User: The target is Elongator complex protein 2 from Pentapetalae, possibly a single domain of it.

Target sequence: MSGELTAKREAHRRIIWSCSWHPRRHRFATGSRDKTVKVWEVGGDSSSPVELARTLPPFGSSVTAVSWAEDGRLAVGMESGLIEVWSFLSAPSSSSNGESVAVVRFDPFACHVSSVRRLRWRRRRKNDEQEEDGELWLASCGDDNCVRIFKLSRRINLHHP

Starting minibinder sequence: DLVRRIVRVMMKVQDLHNALSSRYARSGDGVERAELQAAMAGLAVIDHNLRQLYLKAKEAEEQ

Predicted structure:
Amino acid sequence: MSGELTAKREAHRRIIWSCSWHPRRHRFATGSRDKTVKVWEVGGDSSSPVELARTLPPFGSSVTAVSWAEDGRLAVGMESGLIEVWSFLSAPSSSSNGESVAVVRFDPFACHVSSVRRLRWRRRRKNDEQEEDGELWLASCGDDNCVRIFKLSRRINLHHP
Amino acid sequence: DLVRRIVRVMMKVQDLHNALSSRYARSGDGVERAELQAAMAGLAVIDHNLRQLYLKAKEAEEQ
């Protein structure tokens, strides 16, 4: 038996364009035409199998693509063609109480000029010894008939953007 | 058609900005560097405005 439904819920007030699993947690992200990204905790409890954990601040346009990287960063692509990458920091006391995020907004001139359709992080091969400390690669495709490949450094404790 | 026209122009603006940025990176002349930065700043304003018009045009099509 495969494809068995285990949970269903209304998640956004408008079309959900994209979703993505966290690589190591029981977490699931959704991106929507309502210009938000929501992060969900997915448990085994049938009474509350999908709980809203976080709604990210509103984006400048519809969120058309989301994708979790191996290191827990979340790539977000928009109808505007713009791309951002969100890092969720450990829960220290920040000035904004319980908000511990860092956001890298890609240069608009490197982004699509039309809607982002898909975002995919390159998965590291186990036989590929090259990049334990190397770079992450993000592929994007969009309505402008373009593919764009972005290279990101592995996340290090950066104190500057 | 307007959406397509905007997208085409945005691609050309992006191409020009990237060419100017590359030249800026190799320039050692302070006057040239300042002129390139001014041109790139102007292109950034155009890009922002076109992107907003694109979004409005897309919303109108989806209504």
């Amino acid at each position: 038996m495969s494809g068995e439904l285990t949970a269903k819920r209304e998640a956004h007030r408008r079309i959900i364009w994209s979703c993505s699993w966290h690589p190591r947690r029981h977490r699931f992200a959704t991106g929507s035409r309502d210009k938000t990204v929501k992060v969900w905790e997915v448990g085994g409890d049938s009474s509350s199998p999908v709980e809203l954990a976080r709604t990210l601040p509103p984006f400048g346009s519809s969120v058309t693509a989301v994708s979790w990287a191996e290191d827990g960063r979340l790539a977000v692509g928009m109808e505007s063609g713009l791309i951002e990458v969100w890092s969720f920091l450990s829960a220290p006391s920040s000035s904004s109480n319980g908000e511990s995020v860092a956001v890298v907004r890609f240069d608009p001139f490197a982004c699509h000029v039309s809607s982002v359709r898909r975002l995919r992080w390159r998965r590291r091969r186990k036989n590929d010894e090259q990049e334990e400390d190397g770079e992450l690669w993000l592929a994007s495709c969009g309505d402008d008939n373009c593919v764009r490949i972005f290279k990101l450094s592995r996340r290090i404790n950066l104190h500057h953007p | 058609d307007l959406v397509r026209r905007i997208v085409r122009v945005m691609m050309k603006v992006q191409d020009l900005h990237n060419a100017l940025s590359s030249r800026y990176a190799r320039s050692g002349d302070g006057v040239e560097r300042a002129e390139l930065q001014a041109a790139m700043a102007g292109l950034a304003v155009i890009d922002h405005n076109l992107r907003q018009l694109y979004l409005k045009a897309k919303e109108a099509e989806e209504q």

All structures and changes in binding here are predicted, not measured.

Explain briefly how Q14R changes binding to the target.

Expert: It erodes predicted binding. On binder helix 1, Q14 hydrogen-bonds to the target's R148 and to the backbone of its P108, F109 and C111. Arginine loses the F109 and R148 bonds and brings a positive charge near R148, which probably repels it. The starting design remains the running best.

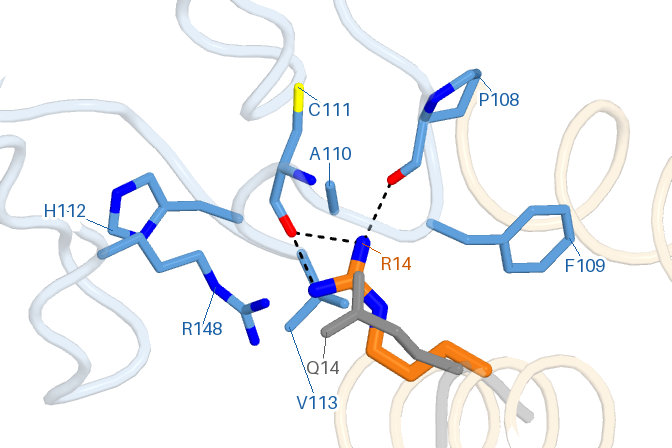
Q14R beside target P108 through V113 and R148, with the old side chain gray, the new one orange and target residues blue. Here and below, any dashes link polar atoms that lie close in one sampled model; the discussion ignores those that don't recur across predictions.

User: Does Q14L+Y54H+E62P show enhanced affinity over the running best?

Expert: No, predicted affinity is diminished. Leucine rests against target F109 and V113 but cannot make glutamine's hydrogen bonds. On helix 2, Y54H trades bonds to target S114 and S115 for one to the V113 backbone, and E62P removes a salt bridge to target R33. Any of these could contribute.

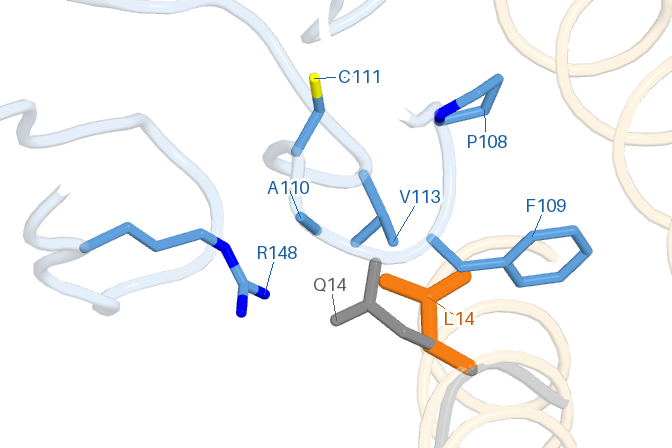
Q14L near target F109, C111, V113 and R148.

User: Is the H17V+A44E+R51F design a better binder than the running best?

Expert: No, it is predicted to be far poorer, and it cannot be placed reliably on the target. In the running best, binder H17 and A44 lie against target F109, while R51 hydrogen-bonds to the target backbone at S80, P108 and H112. Phenylalanine cannot supply those bonds, and a charge beside the F109 ring may also be costly.

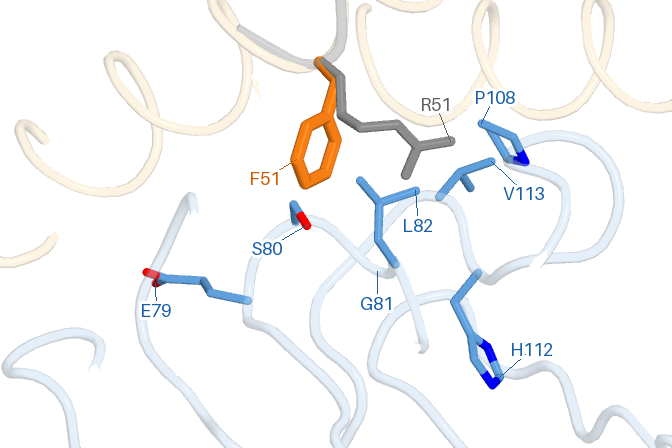
R51F, overlaid on the running best's pose, near target S80, L82, P108 and H112.

User: Does D47F help or hurt?

Expert: It helps predicted binding. On helix 2, D47 touches only target F109, whereas phenylalanine also reaches P108 and V113. Covering this nonpolar patch with a ring instead of a carboxylate probably outweighs the hydrogen bonds lost from binder Q14 to target P108 and from binder Y54 to the target's S115 side chain. D47F is carried forward in the new running best.

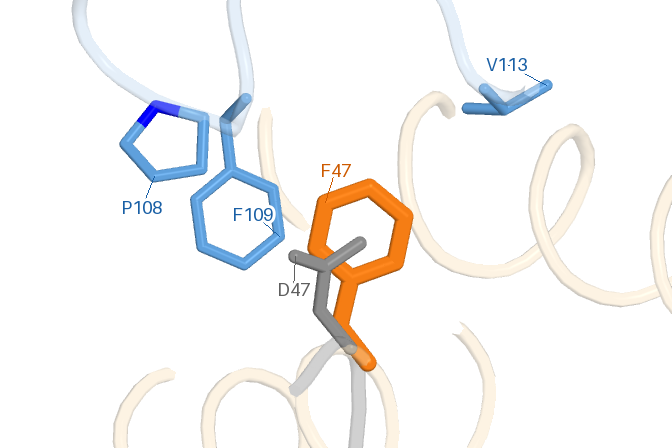
D47F with target P108, F109 and V113.

User: How does Q14R+L43Y+L55P change binding?

Expert: It sharply erodes predicted binding. Q14R replaces glutamine's hydrogen bonds with a like charge near target R148. Binder L43 only grazes target F109, and tyrosine there finds no lasting contact. L55P still meets target S61, E79 and S80, but proline may distort helix 2.

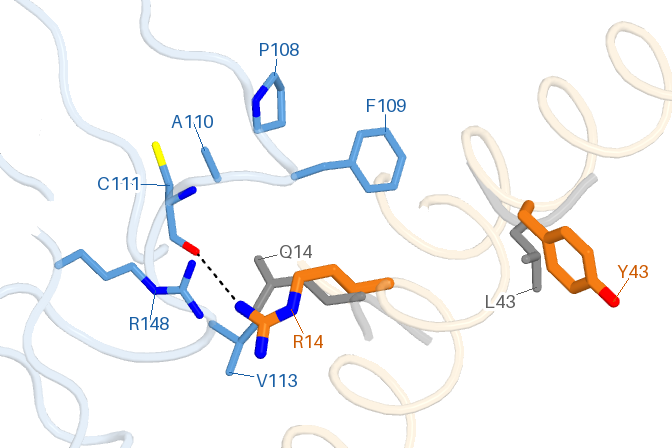
Q14R+L43Y with target residues including F109, C111 and R148.

User: Is affinity enhanced with M10F+Q14V+R51Q?

Expert: No, computed affinity is greatly diminished, and no dependable bound arrangement emerges. Valine cannot reproduce the hydrogen bonds of binder Q14, and glutamine may be too short to reach the target backbone as R51 does. M10F also adds bulk where methionine meets target V113. Their separate effects are unknown.

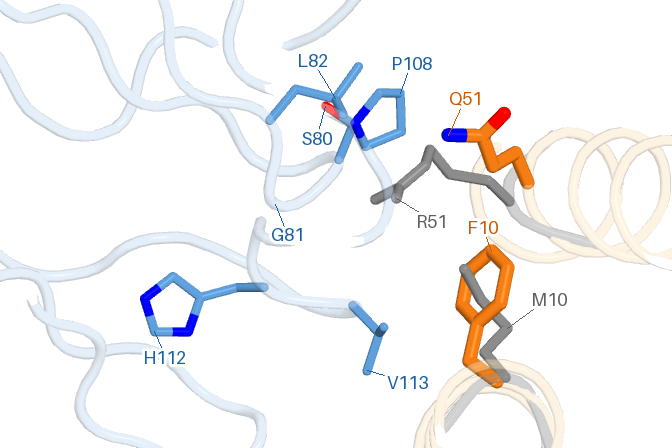
R51Q+M10F, overlaid on the running best's pose, near target S80, P108, H112 and V113.

User: Does R5E+N18E+A34R make a better binder than the running best?

Expert: No, they are predicted to be on par, so these substitutions are not kept. Binder positions 5 and 34 have no persistent target contact before or after. N18E gives up a hydrogen bond to the target's F109 backbone, which suggests that this bond is dispensable.

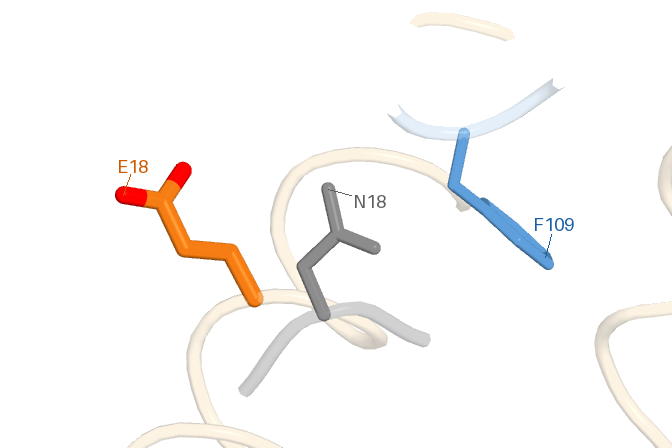
N18E with target F109.

User: Does K58W help or hurt?

Expert: It hurts predicted binding. On helix 2, K58 lies against target E79. Tryptophan keeps that contact and adds a hydrogen bond, but the salt bridge from binder E59 to target K35 disappears. That loss, or the removal of a positive charge beside acidic E79, may cost more than the new bond returns.

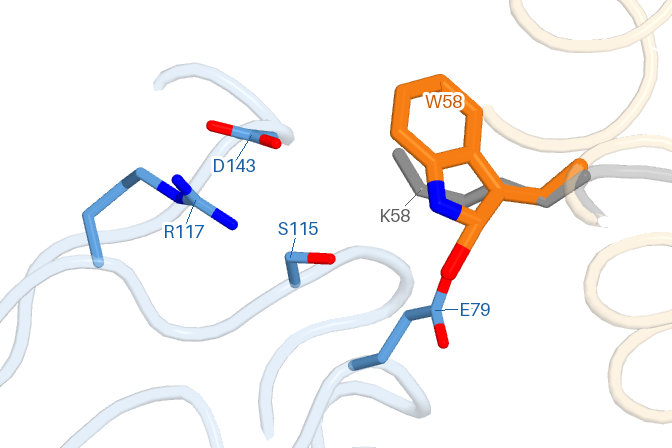
K58W with target E79, S115, R117 and D143.

User: What does M11K+N18H+Y54R do to binding?

Expert: It leaves predicted binding about as is, and the running best stands. M11K preserves contact with target V113 and D144 and adds a hydrogen bond to the D144 backbone. N18H loses its bond to target F109, while Y54R keeps bonds to target E79 and S114 but drops the one to S115. The gains and losses may cancel, or each may be small.

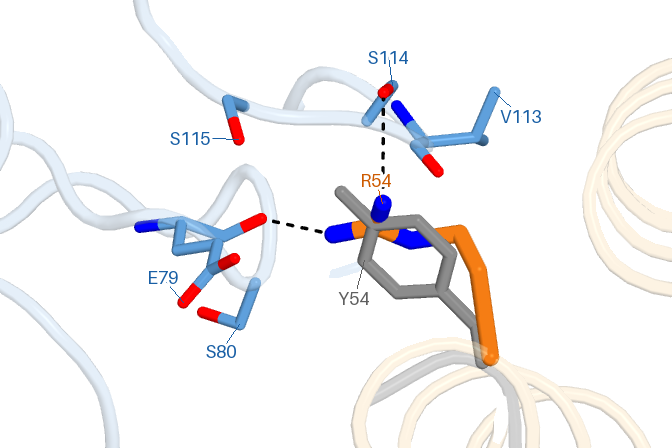
Y54R with target E79, S80, V113, S114 and S115.

User: Does V7F+A44S+L55R have higher affinity than the running best?

Expert: No, its predicted affinity is much lower. Binder L55 sits against target S61, E79 and S80. Arginine retains only S80 and approaches the target's K35, a plausible source of repulsion. V7F shifts from target S114 to V113 and D144, while binder M11 loses touch with D144, perhaps crowded out. A44S still meets target F109.

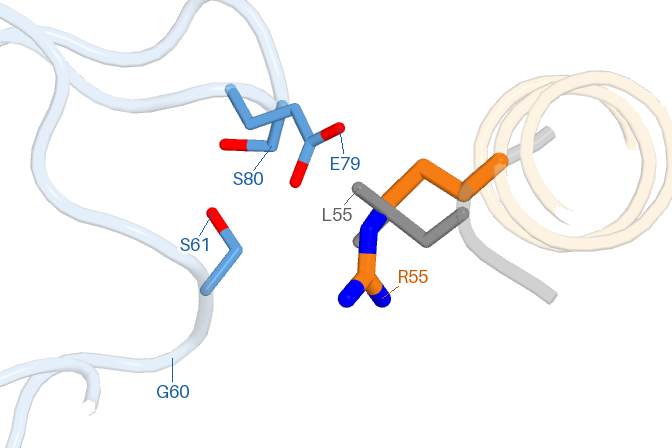
L55R with target G60, S61, E79 and S80.

User: Is the M11I+F47L+K58E version a better binder?

Expert: No, it is expected to be much poorer. Its position on the target is too uncertain to read new contacts from. Judging by the old ones, K58E puts a negative charge beside target E79, F47L may cover less of the patch around target F109, and branched isoleucine may fit target V113 and D144 less well than methionine.

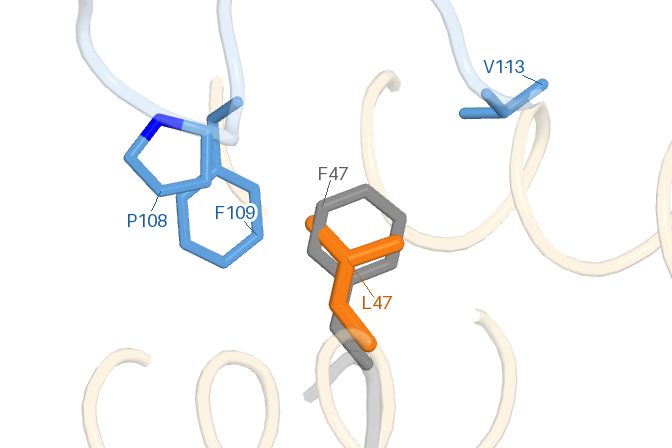
F47L with target P108, F109 and V113.

User: Does F47W+L55A+E62T help or hurt?

Expert: It hurts predicted binding badly. Tryptophan keeps target F109 and V113 but loses P108. Alanine holds none of leucine's contacts with target S61, E79 and S80, and threonine reduces the salt bridge with target R33 to a hydrogen bond. Contacts thin out along helix 2, though this design alone cannot show which loss matters most.

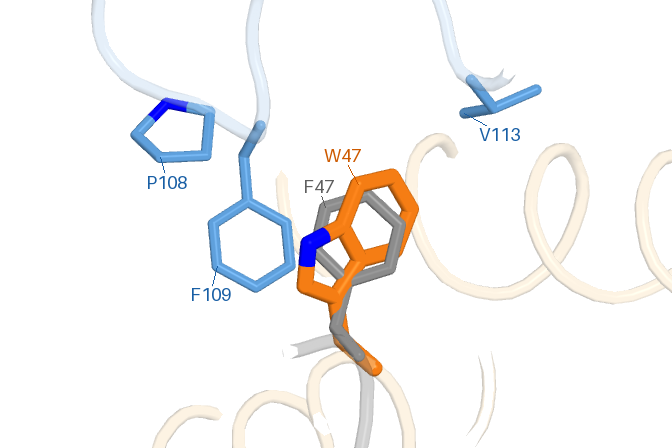
F47W with target P108, F109 and V113.

User: How does V7T+N18E+Y24L affect binding?

Expert: Modelled binding stays about the same, so nothing is carried forward. V7T moves from target S114 to V113, and binder position 24 has no stable contact with either side chain. N18E again loses the bond to the target's F109 backbone without an evident penalty.

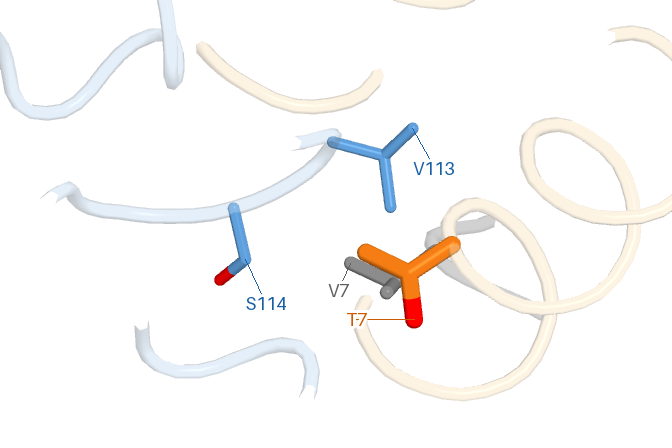
V7T with target V113 and S114.

User: Does F47W alone enhance affinity over the running best?

Expert: No, predicted affinity is greatly diminished. Contact with target P108 is lost again. Binder R51 also loses its bonds to the target backbone at P108 and H112, and binder Y54 its bond to target S114. The larger ring probably fits poorly and disturbs its neighbours. This substitution could by itself account for the drop with F47W+L55A+E62T.

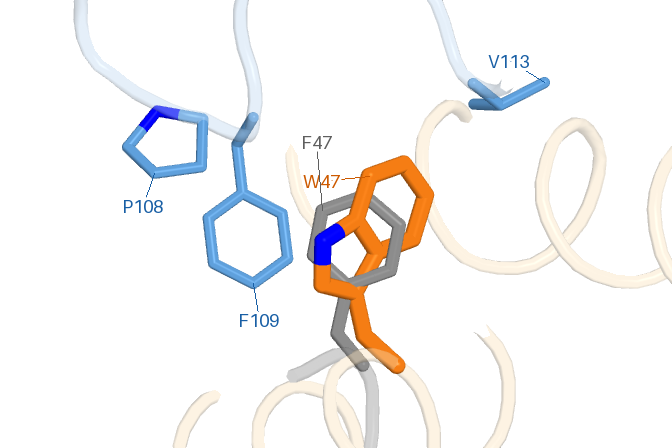
The single substitution F47W beside target P108, F109 and V113.

User: Is the M11K+L16E+V31E design a better binder than the running best?

Expert: Yes, it is predicted to be the better binder, and all three substitutions are carried forward. Lysine keeps methionine's contacts with target V113 and D144 and hydrogen-bonds to the D144 backbone, and its charge may suit that acidic residue. Binder Y54 also gains contact with target S80.

Binder positions 16 and 31 do not engage the target before or after, so contacts cannot explain any role they have. Still, M11K cannot take sole credit: it is never tested alone, and it makes the same bond in M11K+N18H+Y54R with no net gain.

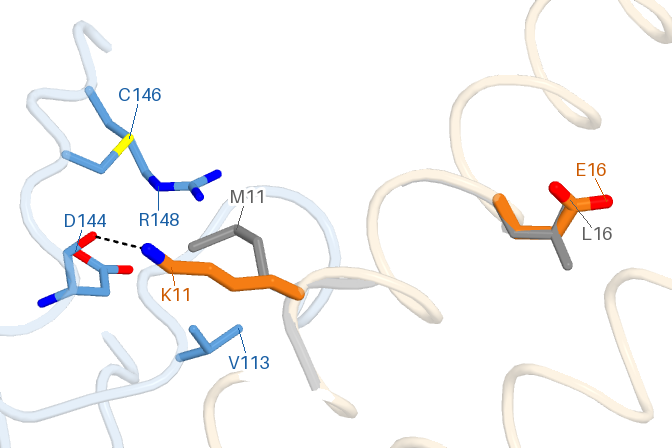
M11K+L16E with target V113, D144, C146 and R148.

User: Does L43F help or hurt?

Expert: Neither, by prediction, and it is not kept. Leucine and phenylalanine at this helix 2 position both merely brush target F109, apparently too far away for the ring to add useful packing.

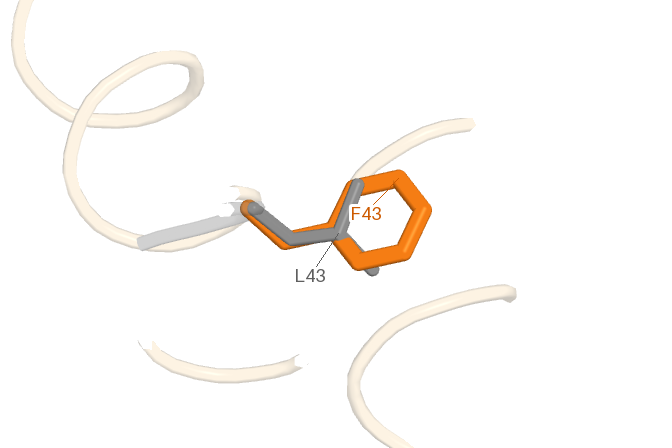
L43F, with no target residue near enough to be drawn.

User: How does S22N+F47Q+Y54R change binding?

Expert: It erodes predicted binding. F47Q keeps target F109 but lets go of P108 and V113. Y54R still hydrogen-bonds to target E79, S114 and S115, though it loses contact with S80, and binder position 22 stays clear of the target. Since Y54R is tolerated in an earlier combination, losing the phenylalanine is the likeliest cause, although it is not isolated here.

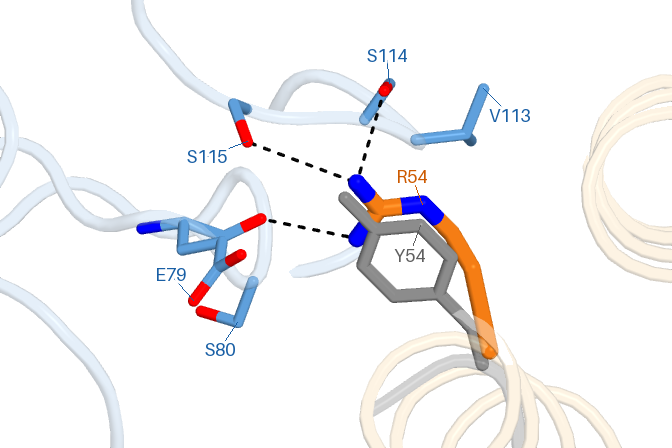
Y54R beside target E79, S80 and V113 through S115.

User: Which design is best overall?

Expert: The one carrying M11K+L16E+V31E+D47F. It is predicted to bind far better than the starting design, and its interface is modelled with confidence.

Final sequence: DLVRRIVRVMKKVQDEHNALSSRYARSGDGEERAELQAAMAGLAVIFHNLRQLYLKAKEAEEQ

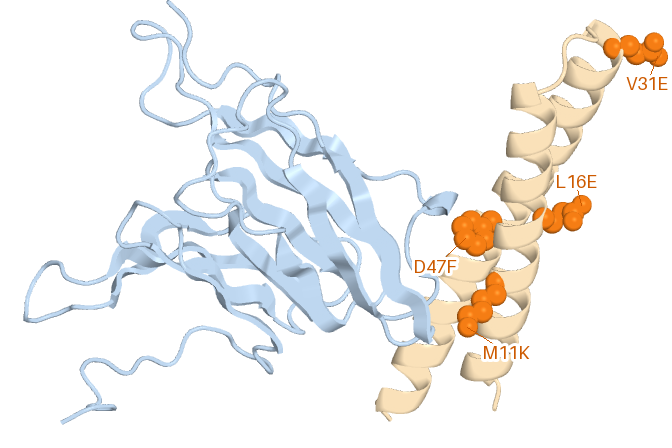
The final complex, with the target pale blue, the binder pale orange and the side chains that differ from the start as orange spheres.

User: What does this target want from a binder?

Expert: The predictions favor nonpolar cover over the target's P108, F109 and V113, surrounded by hydrogen bonds to its backbone. The clearest evidence is at binder positions 47 and 14. Phenylalanine at 47 outperforms both charged aspartate and bulkier tryptophan. Glutamine at 14 can donate and accept hydrogen bonds, serving both the target backbone and its R148. Binder R51 also appears to be an anchor, though it is only changed alongside other residues.

Around that core, the predictions favor binder L55 against target S61 and S80, a hydrogen-bonding side chain such as tyrosine at 54, and complementary charges: binder K58 by target E79, binder E62 by target R33 and, tentatively, binder K11 by target D144. Binder positions 5, 18, 24, 34 and 43 appear more forgiving.

They argue against arginine at binder position 14 and tryptophan at 47 or 58. With less certainty, because the evidence comes from combined substitutions, they also disfavor nonpolar residues at 14, leucine or glutamine at 47, replacing R51, proline, alanine or arginine at 55, and a negative charge at 58.